The target was a Knr4/Smi1-like domain-containing protein.

Target sequence: MRLTLEESEQALSVQELNEFQEKFNVQLPTAFREFYLKHNGGDLSERCSENEFLLGGFTPIKYGNAPIEVVYRDLVDDIPSLKGMIPFAYDQGGNSFLLSLKEDDFENIYLYLMDEEDLAFVCESFEEFLAELTSQ

Starting minibinder sequence: RLTIRYRGDRNELVAEYRGYRIEIRRSGRRYRVLVRPLPDAEAADSSAAAQRRRLSKATRIILRIRNEIRKHTRANPDSEDFTITVDV

Folding the sequences together gives this model.
Amino acid sequence: MRLTLEESEQALSVQELNEFQEKFNVQLPTAFREFYLKHNGGDLSERCSENEFLLGGFTPIKYGNAPIEVVYRDLVDDIPSLKGMIPFAYDQGGNSFLLSLKEDDFENIYLYLMDEEDLAFVCESFEEFLAELTSQ
Amino acid sequence: RLTIRYRGDRNELVAEYRGYRIEIRRSGRRYRVLVRPLPDAEAADSSAAAQRRRLSKATRIILRIRNEIRKHTRANPDSEDFTITVDV
């Protein structure tokens, strides 16, 4: 399945992505950087709505009403144990997909299940996340 | 509690569980898990809030099944049959 994103925000320059990366004081995974340079967020089109993760869309960096920087601050303020985990996407139920930048599980993808207040493992990397979304 | 018995000589399993349709499809060494609310459950309460809750629970079921399959395949890399039990 080919991902089609709608309402992506203003495209990021490499410098803008580097500035975002510096806020976390770690190197972002290459697949994450490449994806966001091509697509700064956006909602999955209706024809992609029946995807393996029930993904709703990707949260933009820097631009838009609620970029990752704002979502992250609000999330960590409410749930400090999620510090170091980037809320880059959301499912159709409103749960947040998180990319871990922590040393012990770097690149792992989780879903924060809001109603259960629980963190569920999704897959081992952002590259795997994209591959599973685009497979048949 | 849901028990799934997957036969390795089949490419897919389809089941229904408490208002959800569950499909597990094998492609090579990967298993795709698709979970969607059944139409009858959606028709009974079509509000936006109810649909959001159903979709949130569907994702939970997806991840619970995926994670049990992942545990099985790591423990039994040559076996294509498996039985898993998940709490949802």
């Amino acid at each position: 399945m080919r991902l089609t994103l709608e309402e992506s925000e203003q495209a990021l320059s490499v410098q803008e992505l580097n500035e975002f990366q510096e806020k976390f004081n770690v190197q972002l995974p290459t697949a994450f950087r490449e994806f966001y340079l091509k697509h700064n967020g956006g909602d999955l089109s209706e024809r992609c709505s029946e995807n393996e993760f029930l993904l709703g869309g990707f949260t933009p960096i820097k631009y838009g009403n609620a970029p990752i920087e704002v979502v992250y601050r609000d999330l960590v303020d409410d749930i400090p144990s999620l510090k170091g985990m980037i809320p880059f996407a959301y499912d159709q139920g409103g749960n947040s997909f998180l990319l871990s930048l922590k040393e012990d599980d770097f690149e792992n993808i989780y879903l924060y299940l809001m109603d259960e207040e629980d963190l569920a493992f999704v897959c081992e990397s952002f590259e795997e996340f994209l591959a599973e979304l685009t497979s048949q | 509690r849901l028990t799934i018995r997957y036969r390795g000589d089949r490419n897919e399993l389809v089941a229904e569980y408490r208002g959800y349709r569950i499909e597990i499809r094998r492609s090579g060494r990967r298993y795709r898990v698709l979970v969607r609310p059944l139409p009858d459950a959606e028709a009974a309460d079509s509000s936006a809030a109810a649909q959001r809750r159903r979709l949130s629970k569907a994702t939970r079921i997806i991840l619970r099944i995926r994670n049990e399959i992942r545990k099985h395949t790591r423990a039994n890399p040559d076996s294509e049959d498996f039985t898993i039990t998940v709490d949802v």

All structures and binding changes reported here are computational predictions, not experimental observations.

## Trial 1: L55F/T59P

The starting design, the first parent, received L55F/T59P in its second helix. Leu55 had rested against target Gln92, while Thr59 hydrogen-bonded to target Asp91 and touched Leu111. The predicted interaction became much weaker, and the variant could not be placed reliably on the target. Proline probably disrupted the helix, although the replacements were not separated.

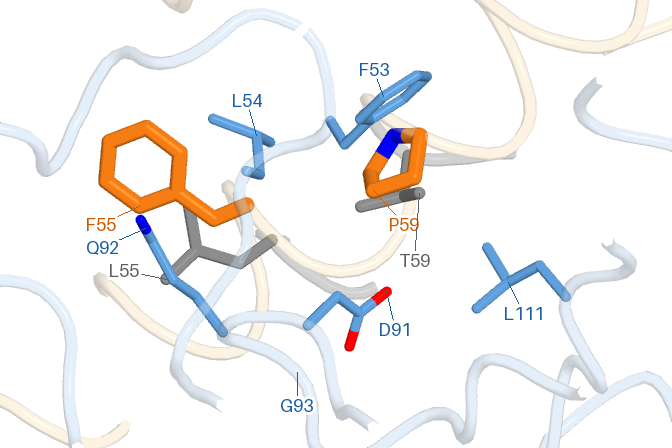
L55F/T59P near target Asp91, Gln92 and Leu111, with old side chains in gray, new ones in orange and target residues in blue. In every panel, a dashed line is a polar contact in that particular model; the discussion ignores those that don't recur across predictions.

## Trial 2: R66E/R70K

R66E/R70K altered the same helix. Arg66 had formed salt bridges with target Glu52 and Glu132, touched Phe53 and hydrogen-bonded to the Val122 backbone; Arg70 lay against target Phe121. The modelled interaction suffered severely, and no dependable binding arrangement emerged. Glutamate among acidic target residues would plausibly be repelled, though R70K may have contributed.

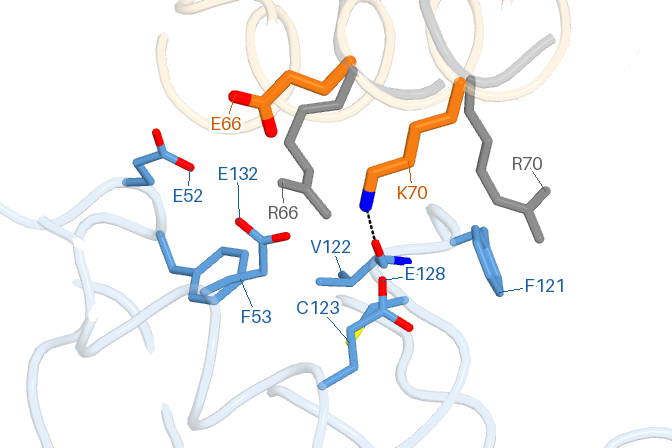
R66E/R70K beside target Glu52, Phe53, Phe121 and Glu132.

## Trial 3: R36P/A58V

R36P/A58V replaced Arg36, which reached from the fourth strand to target Glu50, and the second helix's Ala58, which grazed target Leu54. The pair greatly weakened predicted binding. Neither new residue kept a stable target contact, and despite new contacts nearby, binder Thr59 lost its hydrogen bond to target Asp91. Proline suits strands poorly and valine suits helices less than alanine, so either could have distorted the binder.

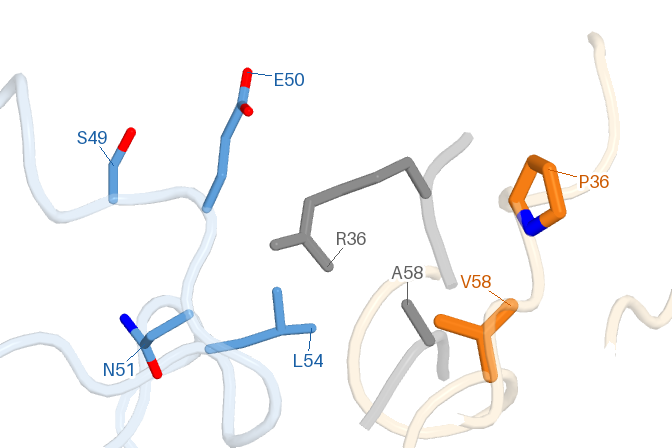
R36P/A58V near target Glu50 and Leu54.

## Trial 4: L63I

L63I changed a second-helix leucine that had contacted the hydrophobic target residues Leu111 and Val122. The variant was expected to surpass the parent by a wide margin and became the new parent. Ile63 kept only the Val122 contact, while binder Arg64 gained a salt bridge with target Glu116. The branched side chain may have seated the helix better, but the contacts did not fully explain so large a gain.

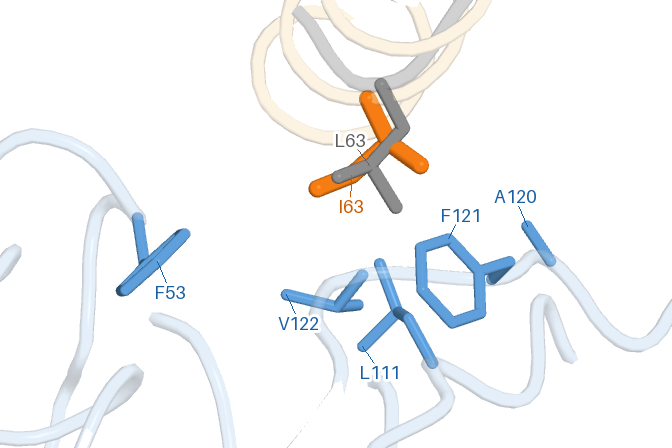
L63I near target Leu111 and Val122.

## Trial 5: N67W

N67W replaced the second-helix asparagine that hydrogen-bonded to the backbone of target Phe121. The variant was predicted to bind far worse and was dropped. The binder adopted a different pose, with Trp67 against target Leu54 and Gln92. The bulky ring probably could not reproduce asparagine's close polar contact.

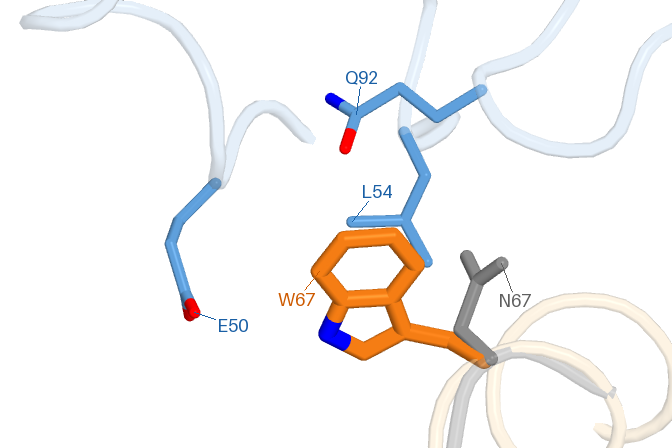
N67W with target Glu50, Leu54 and Gln92, the old binder overlaid on the new pose.

## Trial 6: L34A/N67T

L34A/N67T combined another replacement of Asn67 with one of Leu34, a fourth-strand residue that skimmed target Asn51 and Glu52. The computed interaction was much weaker than the parent's. Ala34 made no lasting contact, Thr67 touched target Leu54 instead of bonding to Phe121, and binder Ile63 left target Val122. Losing the backbone hydrogen bond again seemed costly, although L34A was not excluded.

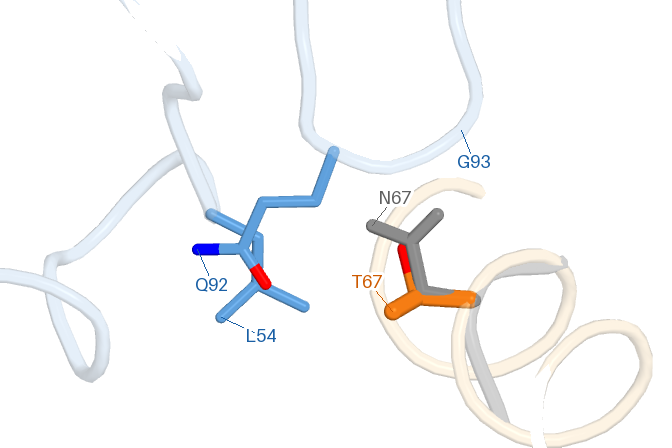
N67T with target Leu54, Gln92 and Gly93, the old binder overlaid on the new pose.

## Trial 7: R66Y

R66Y removed the arginine that, in this parent, engaged target Phe53, Glu132 and the Val122 backbone. The predicted interaction suffered heavily, leaving the binder's placement uncertain. This single replacement isolated the importance of Arg66, whose positive charge and long, hydrogen-bonding side chain tyrosine presumably could not match.

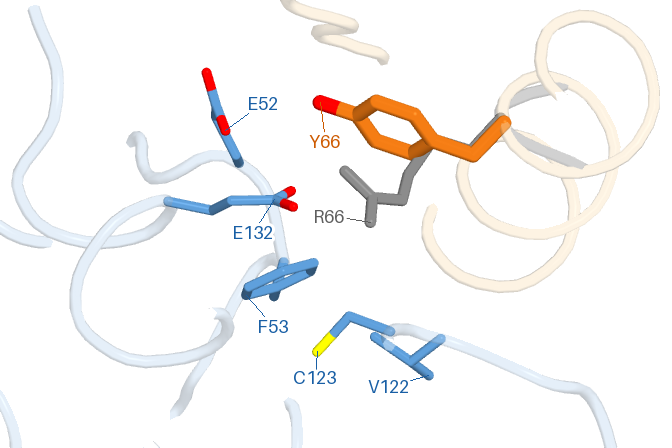
R66Y near target Phe53, Val122 and Glu132, the variant overlaid on the earlier design's pose.

## Trial 8: A58G

A58G removed the methyl group of Ala58, which had only brushed target Leu54. The replacement weakened predicted binding. Gly58 kept the same marginal contact, so the likelier cause was reduced helix stability: glycine, like the valine tried earlier, favors helices less than alanine does.

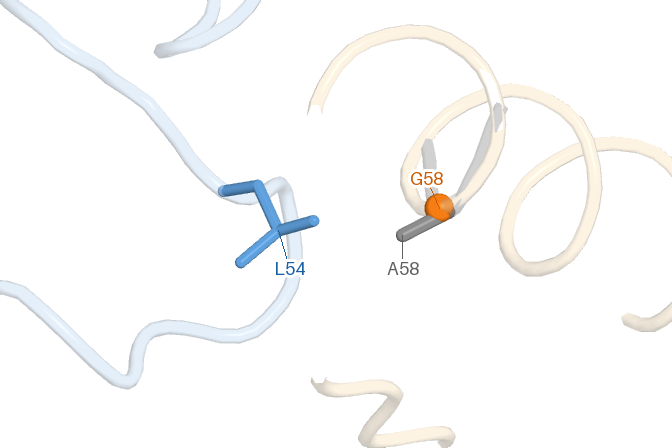
A58G beside target Leu54.

## Trial 9: V33L/R60V

V33L/R60V altered Val33, in the fourth strand and just within reach of target Glu52, and Arg60, in the second helix. Arg60 had lain against target Leu113 and formed a salt bridge with Glu116. The variant was expected to fall far short of the parent. Leu33 remained marginal, and Val60 retained only the Leu113 contact. Valine's poor helix propensity or crowding by Leu33 might have been responsible; the contacts did not settle this.

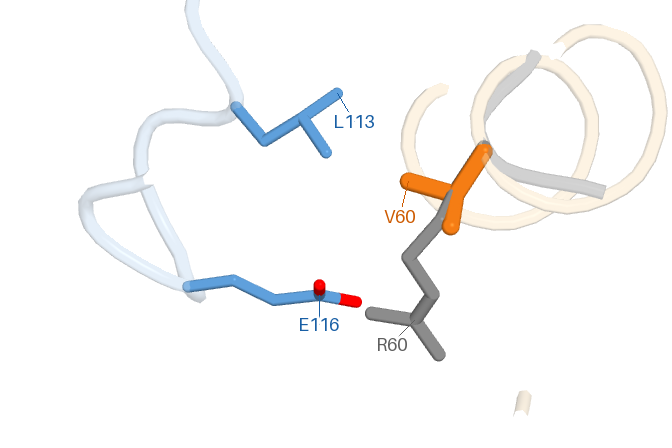
R60V beside target Leu113 and Glu116.

## Trial 10: V35A/R66P

V35A/R66P changed fourth-strand Val35, which grazed target Leu54, and Arg66, the partner of target Phe53, Val122 and Glu132. Predicted binding was far worse, with no trustworthy pose, and the variant was discarded. Proline removed arginine's charge and probably broke the helix, while the effect of V35A remained unknown.

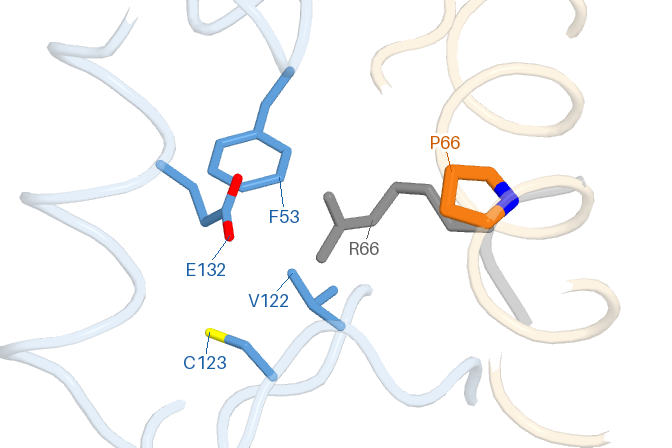
R66P near target Phe53, Val122 and Glu132.

## Trial 11: R52A/N67W

R52A/N67W shortened second-helix Arg52, which had lightly touched target Gln92 and Gly93, and again replaced the asparagine bonded to the target's Phe121 backbone. The pair made the modelled interaction much weaker. Ala52 only skimmed Gly93, and Trp67 leaned on Phe121 without the hydrogen bond. As N67W alone had also been damaging, aromatic contact appeared a poor substitute for that bond.

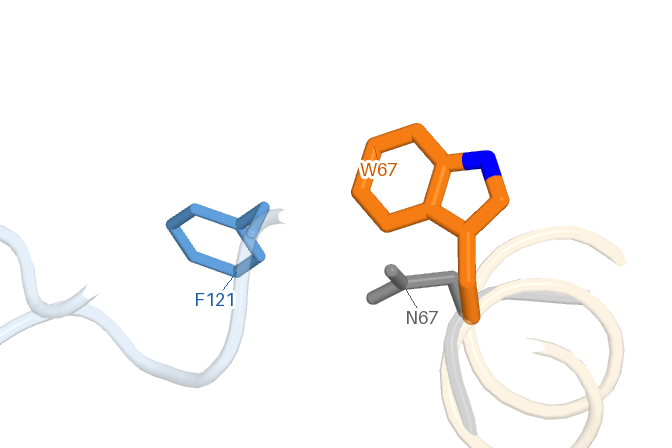
N67W beside target Phe121.

## Trial 12: I69L/R74K

I69L/R74K affected the second helix, where Ile69 had no persistent target contact and Arg74 formed a salt bridge with target Glu124. The predicted interaction was essentially unaffected, and the parent was retained. Neither new residue held on to the target, while binder Arg36 gained a salt bridge with target Glu50. The Arg74 bridge therefore seemed dispensable, or its loss was offset.

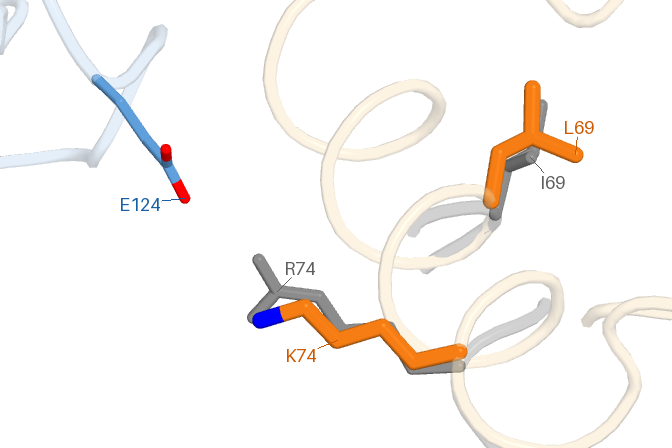
I69L/R74K with target Glu124.

## Trial 13: R32I/S56I

R32I/S56I replaced two polar residues. Fourth-strand Arg32 had paired with target Glu52 and hydrogen-bonded to the Ser135 and Gln136 backbones; second-helix Ser56 had touched target Gly93 and hydrogen-bonded to Asn95. The pair sharply weakened predicted binding, and no reliable complex was obtained. Isoleucine can supply none of these polar bonds, so either replacement could have been responsible.

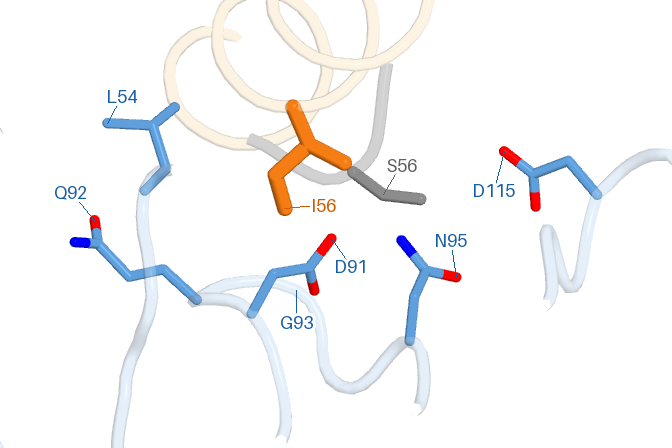
S56I near target Gly93, Asn95 and Asp115.

## Trial 14: S46T/R74K

S46T/R74K changed Ser46, a loop residue without steady target contact, and Arg74, the partner of target Glu124. The variant was expected to roughly equal the parent and was not carried forward. Neither new residue engaged the target, and binder Arg36 again paired with target Glu50, consistent with both positions being peripheral.

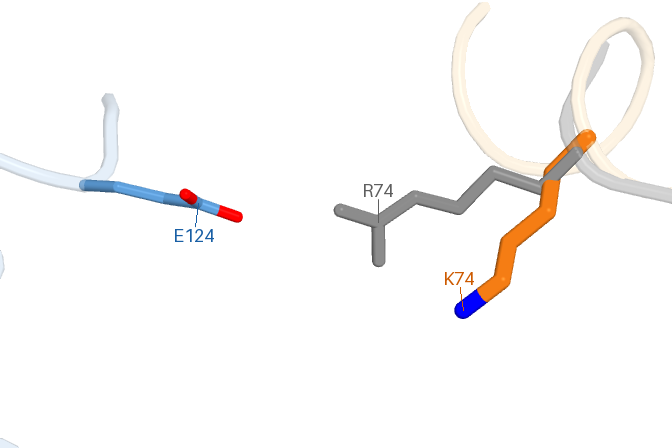
R74K with target Glu124.

## Trial 15: T59S/R74K

T59S/R74K removed a methyl group from Thr59, which hydrogen-bonded to target Asp91 and touched Leu111, and again replaced the arginine paired with target Glu124. The variant was predicted to bind better and was kept as the parent. Ser59 preserved the hydrogen bond and binder Ile63 now reached target Leu111, although Lys74 made no stable contact and binder Arg64 lost target Glu116. Serine may have made room for Ile63, but neither replacement was tested alone.

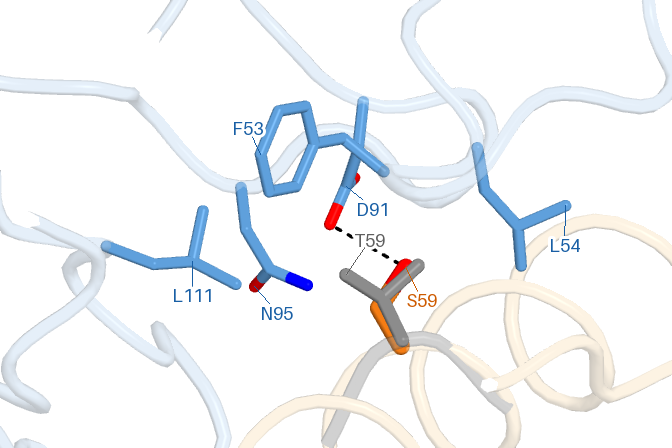
T59S near target Asp91 and Leu111.

## Trial 16: R60Y/R64K

R60Y/R64K replaced neighboring helical arginines: Arg60 had touched target Leu113 and paired with Glu116, and Arg64 had paired with target Asp118. The computed interaction was neither appreciably stronger nor weaker, so the parent stayed. Tyr60 rested on Leu113 and Glu116, while Lys64 made no sustained contact. These salt bridges appeared nonessential, perhaps because the aromatic ring compensated.

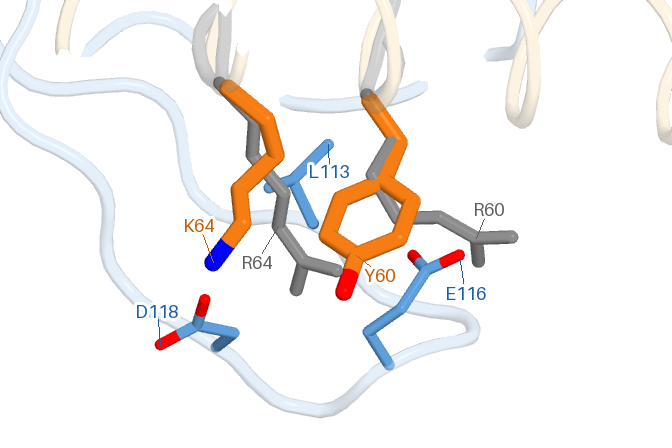
R60Y/R64K near target Leu113, Glu116 and Asp118.

## Trial 17: E23T/R60S

E23T/R60S changed third-strand Glu23, which had no regular target contact, and Arg60, the partner of target Leu113 and Glu116. The modelled interaction benefited, and both replacements were carried forward. Ser60 still touched Leu113 and hydrogen-bonded to Glu116. Binder Arg52 and Ser56 gained polar bonds to target Asp115, and Arg52 also to the Gly93 backbone, while binder Arg32 lay less closely against target Glu52. Serine may have allowed a closer approach, or E23T may have reduced repulsion from the acidic target, though Thr23 made no contact.

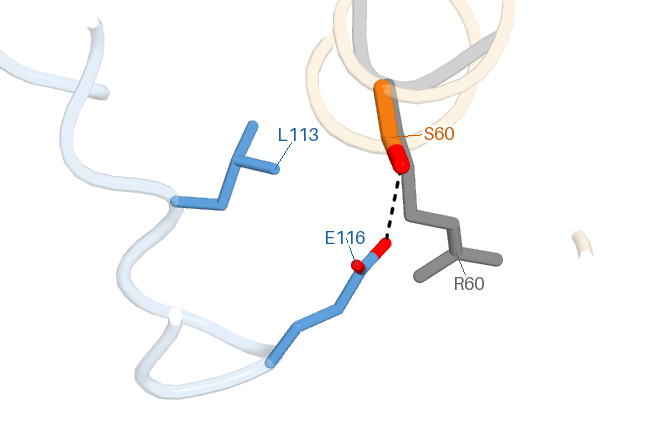
R60S beside target Leu113 and Glu116.

## Final design and preferences of the target

The best design carried E23T/T59S/R60S/L63I/R74K. It was predicted to bind far better than the starting design, with a confidently modelled interface.

Final sequence: RLTIRYRGDRNELVAEYRGYRITIRRSGRRYRVLVRPLPDAEAADSSAAAQRRRLSKASSIIIRIRNEIRKHTKANPDSEDFTITVDV

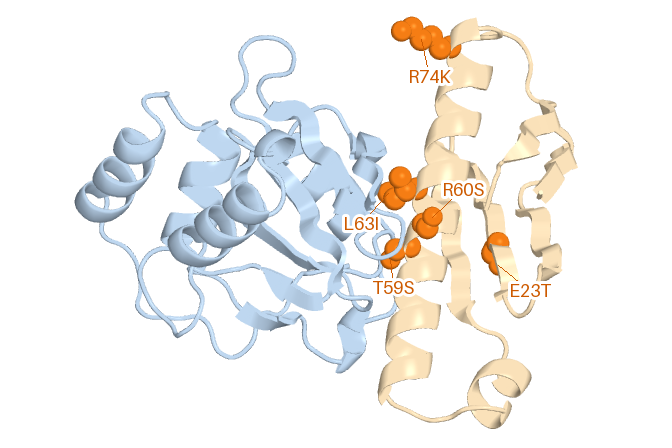
The final complex, with the target in pale blue, the binder in pale orange and side chains differing from the start as orange spheres.

The predictions favored a helix with a small hydrophobic center and polar surroundings. Binder Ile63 covered target Leu111 and Val122, flanked by Ile62 on target Leu54. Arg66 paired with target Glu52 and Glu132, and Arg66 and Asn67 hydrogen-bonded to the target backbone at Val122 and Phe121, respectively; no replacement tried at either position was tolerated.

Small hydroxyl side chains suited binder positions 56, 59 and 60, facing target Asn95, Asp91 and Glu116, although the evidence came from paired replacements. Binder Arg30, Arg32, Arg36, Arg52, Arg64 and Arg70 complemented the acidic target surface, while the arginines at 60, 64 and 74 appeared replaceable. The predictions argued against proline in the contacting helix or strand, glycine at 58, loss of Arg66, bulk at 67, and exchanging the polar residues at both 32 and 56 for hydrophobic ones.